The target is the chemotaxis protein CheX from Eubacteriales: MNVEVINPFIQGTKQVLKTVCNVDSKMGKVFVKNKPFDDKLNITIGIFGDIKGKVNYSFDLSVALFIASKMMFMEVTTLDDISKSAICELSNMISGAIATVFSNNDKFVDITPPVFEENFNSCDVEKFISIPLELEPNKIFEINVWIEG

The starting binder is a nanobody, numbered sequentially along its chain: QVQLQESGGGLVQAGGSLRLSCAASGGTSSIYAMGWFRQAPGKEREFVAASNLIVGYTYYADSVRGRFTISRDNAKNTVYLEMNSLKPEDTAVYYCAARLRPVGLLYYREFYLFWGQGTQVTVSS

This is the structural model for those sequences.
Amino acid sequence: MNVEVINPFIQGTKQVLKTVCNVDSKMGKVFVKNKPFDDKLNITIGIFGDIKGKVNYSFDLSVALFIASKMMFMEVTTLDDISKSAICELSNMISGAIATVFSNNDKFVDITPPVFEENFNSCDVEKFISIPLELEPNKIFEINVWIEG
Amino acid sequence: QVQLQESGGGLVQAGGSLRLSCAASGGTSSIYAMGWFRQAPGKEREFVAASNLIVGYTYYADSVRGRFTISRDNAKNTVYLEMNSLKPEDTAVYYCAARLRPVGLLYYREFYLFWGQGTQVTVSS
């Protein structure tokens, strides 16, 4: 995995987190992960076109509530259908921003509807490139990327 | 207060094209997303397409995906719906709608607080 393939995911995510949640996220070390979803909340989006693969956003409940509170301009203390849909909308914005960064390099991609899963227990791919973003101390928003080919 | 004005409706033959416009005024700096809904006689108002104005992300109903394109002109606070390969089933009043907060997915009708008067699109066979 080279930097050209990873960078759009980082740029798009950081931009949206800043714009929508007013968060200056800090990138941690990029690493490879075999099973990214254990005991985490997950949103998975498929990517197809000039680049084919999957993007998964993985985070603890505290991060989900933090994001939902920022998006809804109120304190969110439980995760319900409305707050889940807000987080799914954030993931759509991130994926759209990533697609725009790819298009600036003449690679055109489209995305599938997001799938929210509280206990992801199956994975049809072996490895993901994992990019942890620290939103605040101990609040990690993890981007997990699998690219075909 | 946000006000929306649609234009561009009319009569067109099946297979034809039409471009709708929606101009927003009044408090437009707070708009999160704008979109299009349509209502055929005797049916509920249904989602057609929307664009997030923060990053330009777009979403389409399955019935129009590949035929309709939503776009925007930021300088004019205007969104457009380019409708191609029109079918008689596309006949409806088309409403522009706007929402101020990212509280749900773009197709959630209940979060669109501001609506235009509607413009009639009629597709003859």

All structures and effects here are computed predictions, with nothing measured in a lab.

## Round 1: Positions 55, 106 and 108

The binder's Val55, in CDR2, rests on the target's Met93, while Leu106 and Tyr108, in CDR3, touch the target's Glu89 and Ser85 respectively. What happens with Val55→Ile, Leu106→Ile and Tyr108→Asp together?

Prediction: Affinity rises sharply, and all three edits are carried forward. Ile55 reaches the target's Gly96 as well as Met93, Ile106 makes a backbone hydrogen bond to Glu89, and Asp108 has no lasting contact. The binder's Tyr57 also gains Gly96, and its framework Arg65 gains Phe48 and a salt bridge to Asp110, although Asn52 loses Met93. The binder seems to settle differently, but no single edit can take the credit.

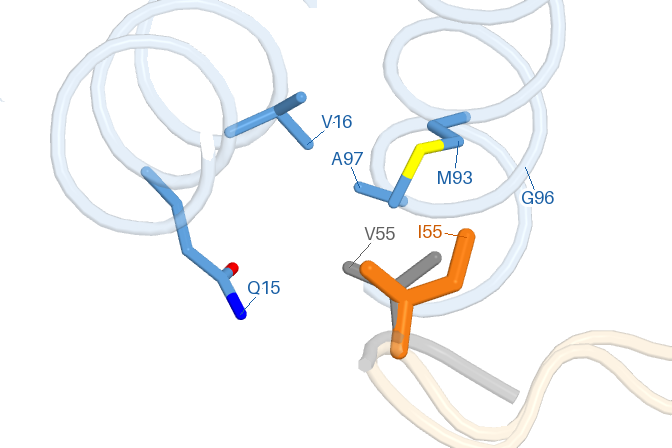
Val55→Ile near the target's Met93 and Gly96, with the old side chain gray, the new one orange and target residues blue. Only one of the repeated predictions is pictured each time, with dashes for its possible hydrogen bonds; the text goes by what most predictions agree on, which may be fewer bonds.

## Round 2: Position 107

In CDR3, Tyr107 hydrogen-bonds to the target's Asn92 and lies against both Asn92 and Pro113. How does Tyr107→Lys fare?

Prediction: It ranks far worse and is dropped. Lys107 holds no stable contact. A flexible, charged chain probably cannot replace a flat ring that offers both packing surface and a hydrogen-bonding group.

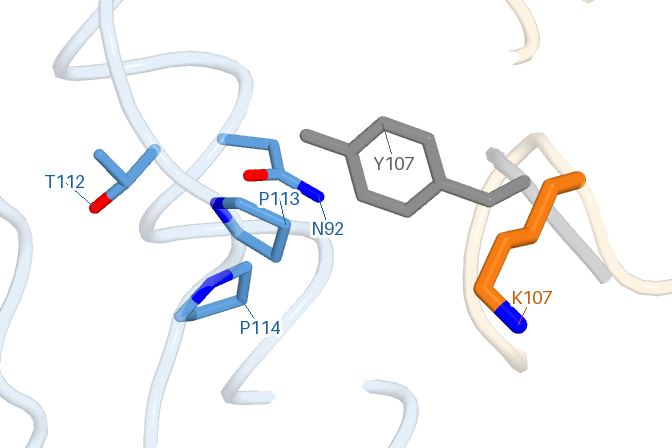
Tyr107→Lys beside the target's Asn92 and Pro113.

## Round 3: Positions 102, 105 and 111

Within CDR3, Pro102 touches the target's Met71, Leu105 its Cys88 and Pro114, and Phe111 its Ile82. What follows from Pro102→Val, Leu105→Tyr and Phe111→Tyr?

Prediction: Affinity falls steeply, and the edits are discarded. No reliable pose emerges, so new contacts cannot be read. Losing proline may loosen the loop, or tyrosine may crowd the site at 105, but these effects cannot be separated.

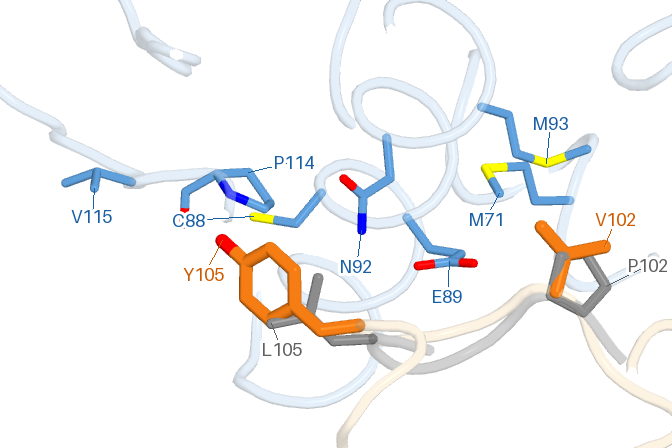
Leu105→Tyr and Pro102→Val laid onto the earlier pose, near the target's Met71, Cys88 and Pro114.

## Round 4: Position 56

Gly56, in CDR2, has no persistent contact with the target. What does Gly56→Pro do?

Prediction: Affinity increases, and Pro56 is kept. Its backbone forms a hydrogen bond to the target's Thr100. Proline restricts a backbone that glycine leaves flexible, so it may also hold CDR2 in a shape that suits the target.

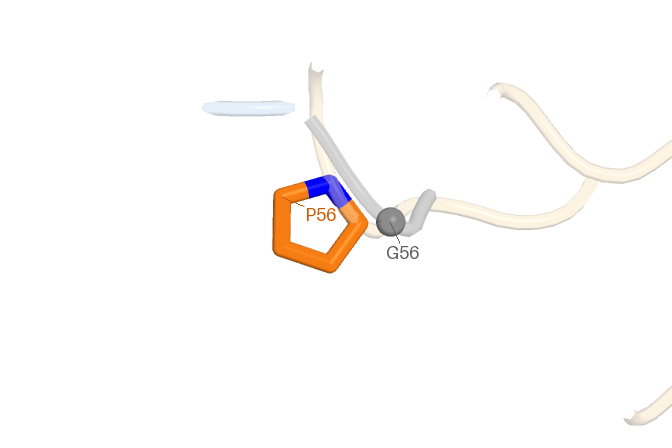
Gly56→Pro, with no target residue close enough to be drawn.

## Round 5: Positions 32, 54 and 55

Tyr32, in CDR1, hydrogen-bonds to the target's Glu89 and touches Glu89 and Met93. In CDR2, Ile54 grazes the target's Thr19, and Ile55 sits against Val16, Met93 and Ala97. How do Tyr32→Phe, Ile54→Asn and Ile55→Arg rank?

Prediction: The variant ranks far worse, lacks a dependable pose and is set aside. Phenylalanine has no hydroxyl for Glu89, and the other edits bring polar or charged groups to a largely nonpolar patch. Any of these could contribute.

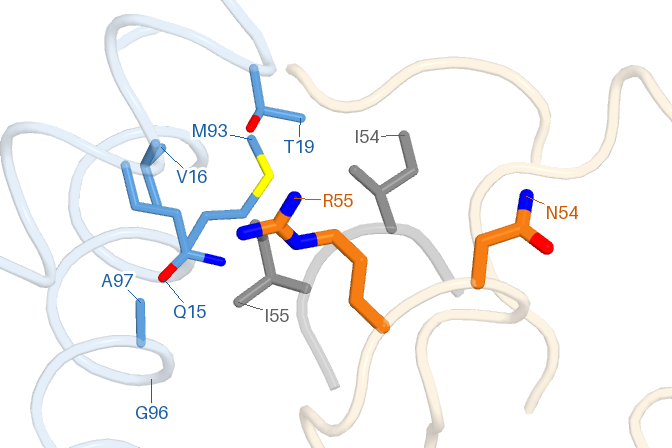
Ile55→Arg and Ile54→Asn laid onto the earlier pose, near the target's Val16, Thr19, Met93 and Ala97.

## Round 6: Positions 52, 55 and 57

In CDR2, Asn52 brushes the target's Glu89 and Met93, while Ile55 contacts Val16, Met93 and Ala97. The binder's Tyr57 covers Gly96, Ala99 and Ile111, and hydrogen-bonds to Asp110 and the Ile111 backbone. What comes of Asn52→Leu, Ile55→Tyr and Tyr57→Ser?

Prediction: Affinity decreases greatly, and none of the edits stays. The binder's placement becomes uncertain. Serine is probably too short to reach the partners of Tyr57, and a ring at 55 may be too bulky, though neither is tested alone.

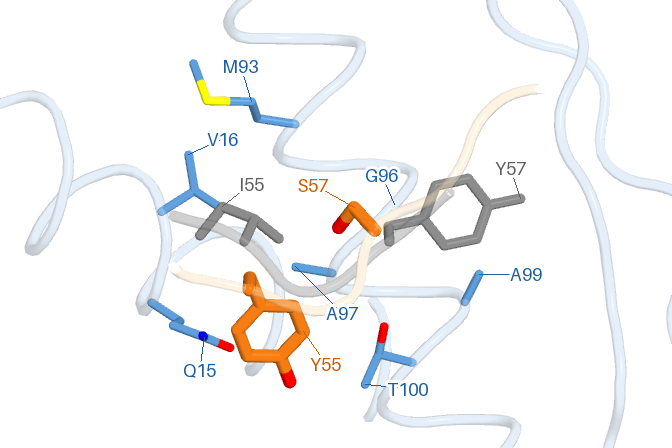
Tyr57→Ser and Ile55→Tyr laid onto the earlier pose, near the target's Met93, Gly96, Ala97 and Ala99.

## Round 7: Position 53

Leu53 lies in CDR2 without consistently touching the target. What is the effect of Leu53→Ser?

Prediction: The design ranks better, and Ser53 is carried forward. Serine makes no steady contact either, but its neighbors shift. Ile54 now packs against the target's Thr19 and Met93, Ile55 trades Val16 for Gly96, and Pro56 loses its hydrogen bond to Thr100. The benefit seems indirect, perhaps because a small polar residue lets the loop sit more comfortably.

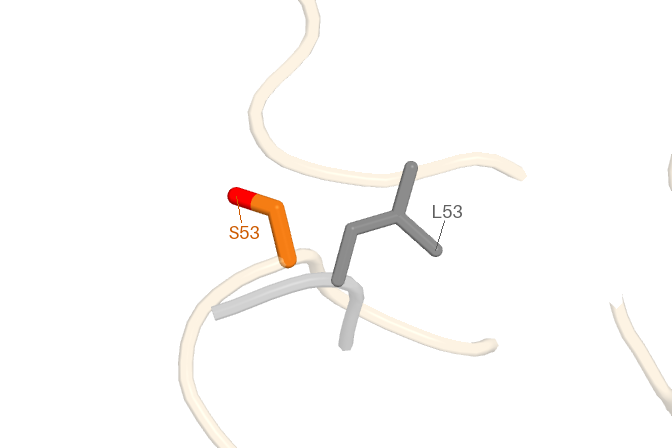
Leu53→Ser, with no target residue near enough to be drawn.

## Round 8: Position 59

Tyr59, in CDR2, leans on the target's Asn92 and hydrogen-bonds to its backbone. How does Tyr59→Val compare with the best design so far?

Prediction: Affinity falls a long way, so Tyr59 stays. Val59 has no regular contact, and the loop rearranges. Ile54 loses the target's Met93, Ile55 exchanges Gly96 for Val16 and Thr19, and Tyr57 exchanges Ala99 for Asn92. Tyrosine's reach and hydroxyl probably help anchor all of CDR2.

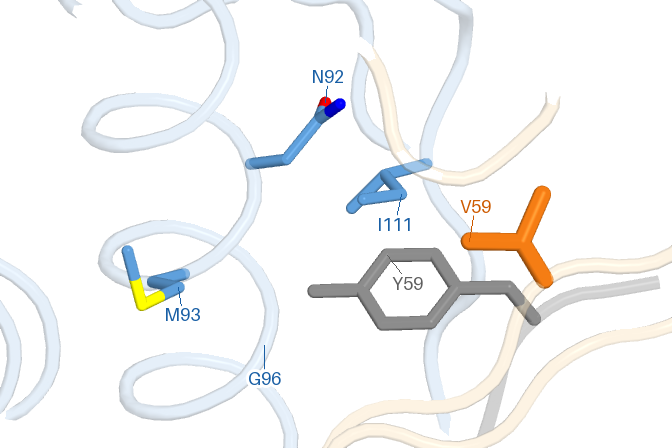
Tyr59→Val near the target's Asn92, Met93 and Gly96.

## Round 9: Position 111

The binder's Phe111, in CDR3, now only skims the target's Ile82 and Ser85. What happens with Phe111→Asn?

Prediction: Affinity is essentially unchanged, and the edit is not adopted. Asn111 makes no lasting contact, which suggests that the ring's light touch contributes little.

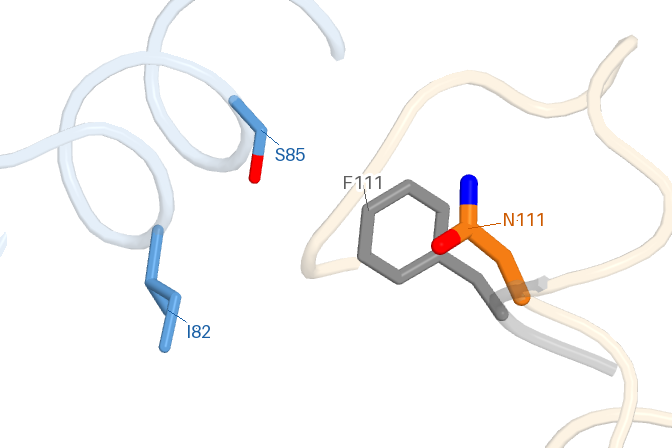
Phe111→Asn near the target's Ile82 and Ser85.

## Round 10: Positions 55, 103 and 111

Ile55 packs against the target's Met93, Gly96 and Ala97. In CDR3, Val103 touches the target's Ala86, and Phe111 grazes Ile82 and Ser85. How do Ile55→Tyr, Val103→Trp and Phe111→Met fare?

Prediction: They rank far worse and are dropped, with no trustworthy pose. Since binder position 111 tolerates asparagine, the large rings at 55 and 103 are the likelier causes. Either could crowd the target's helices.

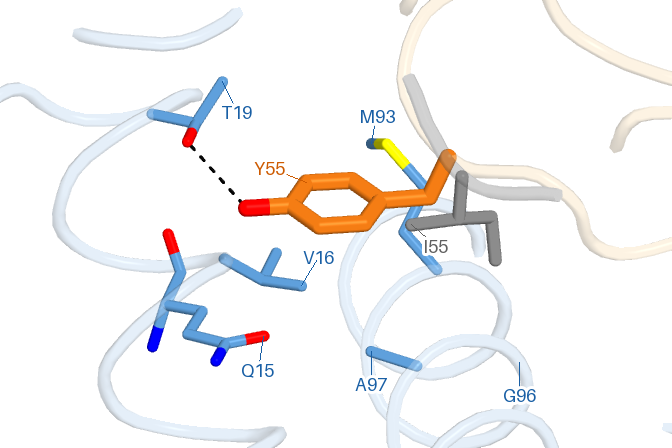
Ile55→Tyr near the target's Met93, Gly96 and Ala97.

## Round 11: Position 101

Arg101, in CDR3, makes a glancing contact with the target's Phe73. What does Arg101→Ile change?

Prediction: The ranking holds about level, and Arg101 is retained. Ile101 has no stable contact, so neither the charge nor the brush with Phe73 appears important.

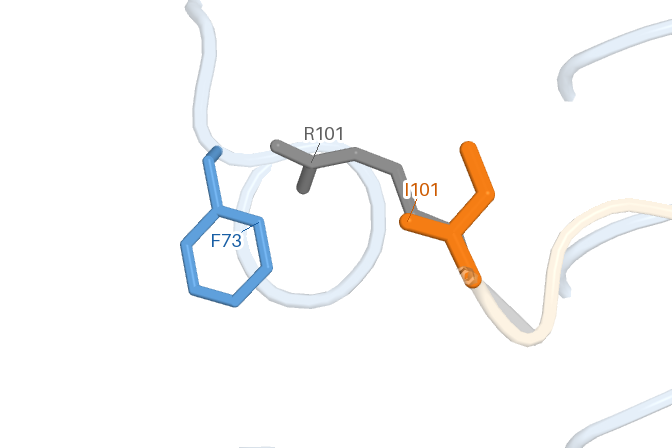
Arg101→Ile near the target's Phe73.

## Round 12: Position 55

The branched side chain of Ile55 sits on the target's helix at Met93, Gly96 and Ala97. What is the result of Ile55→Met?

Prediction: Affinity decreases, and isoleucine stays. Met55 keeps the target's Ala97 but gives up Met93 and Gly96 for Gln15 and Val16 on a neighboring helix. Both side chains are nonpolar, so compact shape probably matters as well as hydrophobicity.

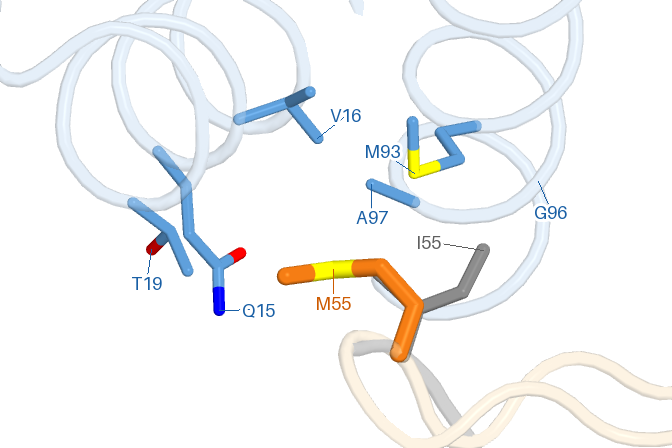
Ile55→Met among the target's Gln15, Val16, Met93, Gly96 and Ala97.

## Round 13: Position 106

Ile106, in CDR3, makes a backbone hydrogen bond to the target's Glu89. How does Ile106→Arg rank?

Prediction: It ranks far worse and is discarded, with no credible pose. Arginine might seem a natural partner for glutamate, but the existing bond comes from the backbone. The contacts do not explain the loss, though a long, charged side chain may disturb the loop that presents this bond.

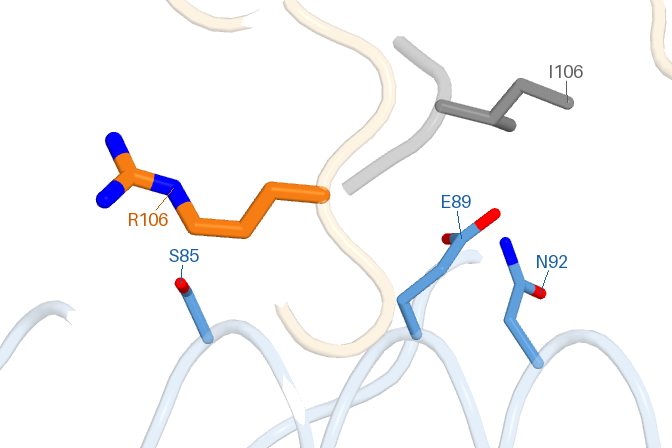
Ile106→Arg laid onto the earlier pose, near the target's Ser85, Glu89 and Asn92.

## Round 14: Positions 102, 105 and 106

Pro102 contacts the target's Met71 and Met93, Leu105 contacts Cys88 and Pro114, and the Ile106 backbone bonds to Glu89. What follows from Pro102→Lys, Leu105→Ile and Ile106→Leu?

Prediction: Affinity falls sharply, the pose is unresolved, and the edits are dropped. Lysine removes proline's rigidity and puts a charge beside two methionines, a plausible cause. The other edits move branch points and could also alter the fit.

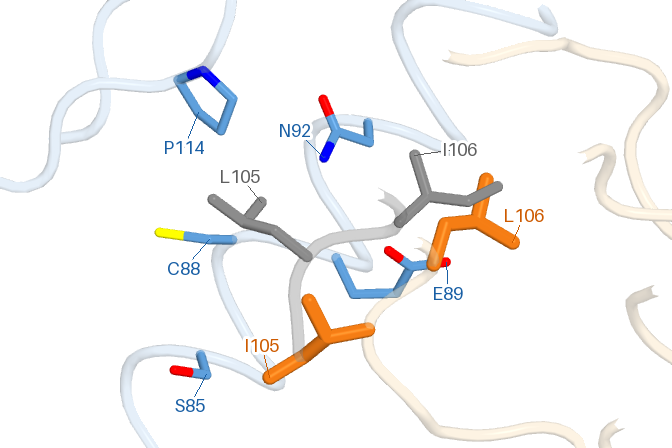
Leu105→Ile and Ile106→Leu near the target's Cys88, Glu89 and Pro114.

## Round 15: Position 57

Tyr57 lies across the target's Gly96, Ala99 and Ile111, with hydrogen bonds to Asp110 and the Ile111 backbone. What does Tyr57→Trp do?

Prediction: The variant ranks worse, so tyrosine remains. Trp57 packs against the target's Gly96, Ala99 and Asp110, but both hydrogen bonds and the Ile111 contact disappear. A larger ring apparently cannot make up for a well-placed hydroxyl.

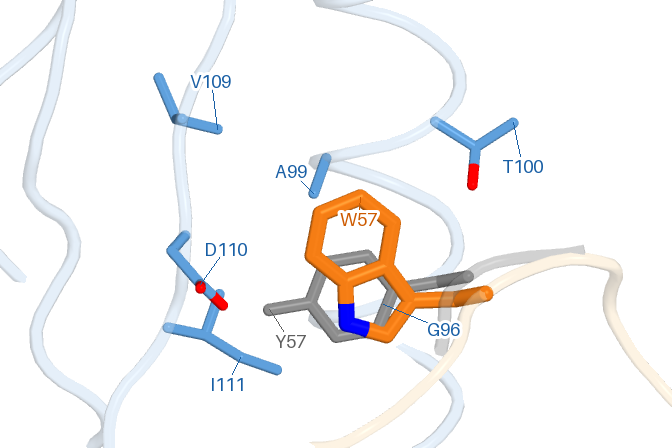
Tyr57→Trp near the target's Gly96, Ala99, Asp110 and Ile111.

## Round 16: Position 107

Tyr107 still rests on the target's Asn92 and Pro113 and hydrogen-bonds to Asn92. How does Tyr107→Met fare?

Prediction: Affinity decreases, and the edit is not kept. Met107 only grazes Asn92, losing the hydrogen bond and Pro113. The drop is milder than with lysine in round 2, perhaps because an uncharged chain is better tolerated, but neither replaces the ring and hydroxyl.

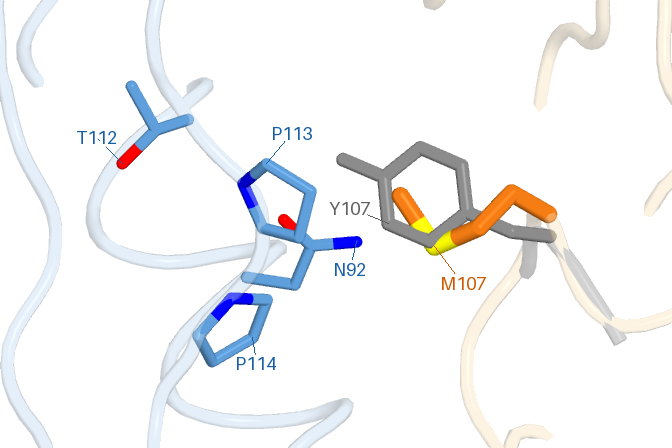
Tyr107→Met beside the target's Asn92 and Pro113.

## Round 17: Position 103

Val103, in CDR3, sits against the target's Ala86. What happens with Val103→Ile?

Prediction: Affinity stays about the same, and valine is retained. Ile103 touches the same Ala86, so the extra carbon seems to fit without adding anything useful.

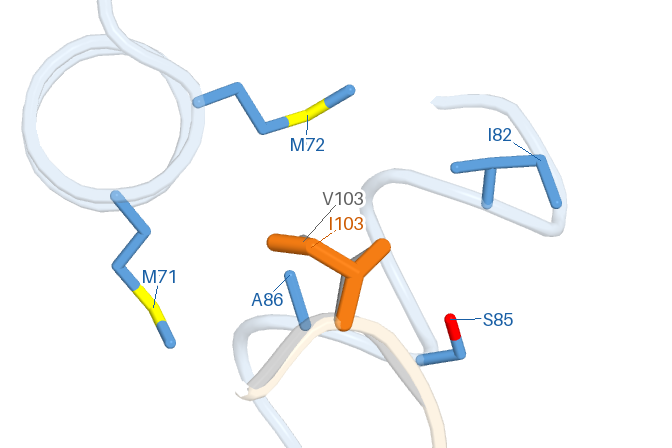
Val103→Ile near the target's Ser85 and Ala86.

## Round 18: Positions 55, 106 and 107

Ile55 contacts the target's Met93, Gly96 and Ala97, the Ile106 backbone bonds to Glu89, and Tyr107 engages Asn92 and Pro113. What comes of Ile55→Val, Ile106→Leu and Tyr107→Asp?

Prediction: The variant ranks far worse, has no well-defined pose and is discarded. Two edits restore starting residues and may undo some of the gain from round 1. The third removes a tyrosine whose other replacements both lower predicted affinity. Their shares of the loss are unknown.

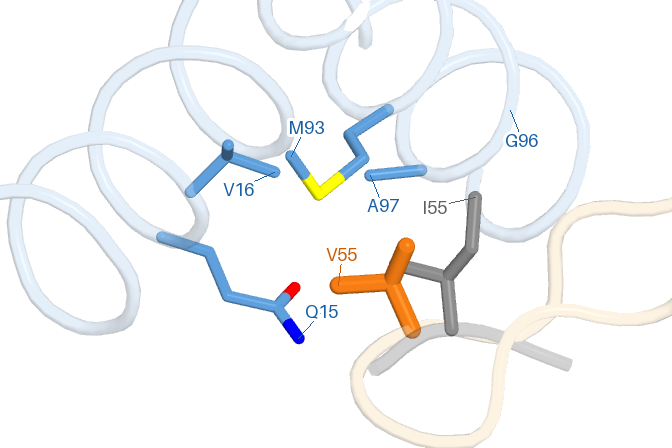
Ile55→Val near the target's Met93, Gly96 and Ala97.

## The overall design

The best design comes from round 7 and carries Leu53→Ser, Val55→Ile, Gly56→Pro, Leu106→Ile and Tyr108→Asp. It ranks far better than the start, and its interface is predicted with confidence.

Its sequence is: QVQLQESGGGLVQAGGSLRLSCAASGGTSSIYAMGWFRQAPGKEREFVAASNSIIPYTYYADSVRGRFTISRDNAKNTVYLEMNSLKPEDTAVYYCAARLRPVGLIYDREFYLFWGQGTQVTVSS

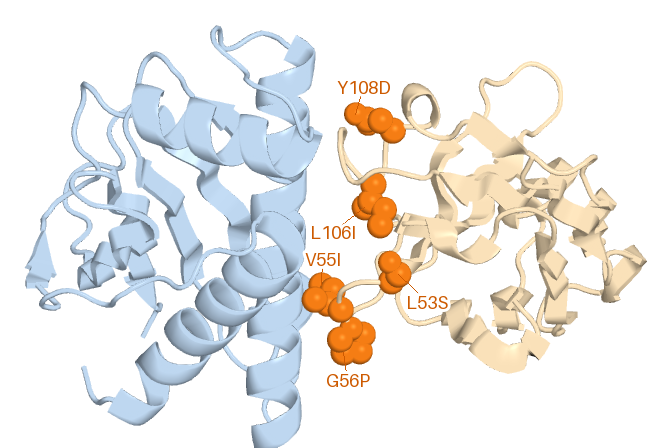
The final complex, with the target pale blue, the binder pale orange and side chains that differ from the start as orange spheres.

## What the target wants

The predictions favor a binder that covers the CheX helix from Ser85 to Thr100, with tyrosines at binder positions 57, 59 and 107. Tyr57 hydrogen-bonds to the target's Asp110 and Ile111, while Tyr59 and Tyr107 both engage Asn92. Every single replacement tried at these positions lowers predicted affinity.

In CDR2, they favor a compact, branched isoleucine at 55 against the target's Met93, Gly96 and Ala97, supported by proline at 56 and a small serine at 53. In CDR3, they favor isoleucine over arginine at 106, whose backbone bonds to Glu89, and accept valine or isoleucine at 103. Binder positions 101 and 111 tolerate very different side chains.

Other binder contacts look worth preserving, though no single edit tests them. Tyr32 bonds to the target's Glu89, the Gly104 backbone bonds to Ser85, and Arg65 forms a salt bridge with Asp110. Ile54 and Pro102 supply nonpolar packing on the target's Met93, as Leu105 does on Cys88 and Pro114.

The predictions argue against removing the anchoring tyrosines, putting a longer chain at 55, or introducing a positive charge at 106 or 107. Large rings at 55, 103 and 105 also look risky, although that evidence comes only from combined edits.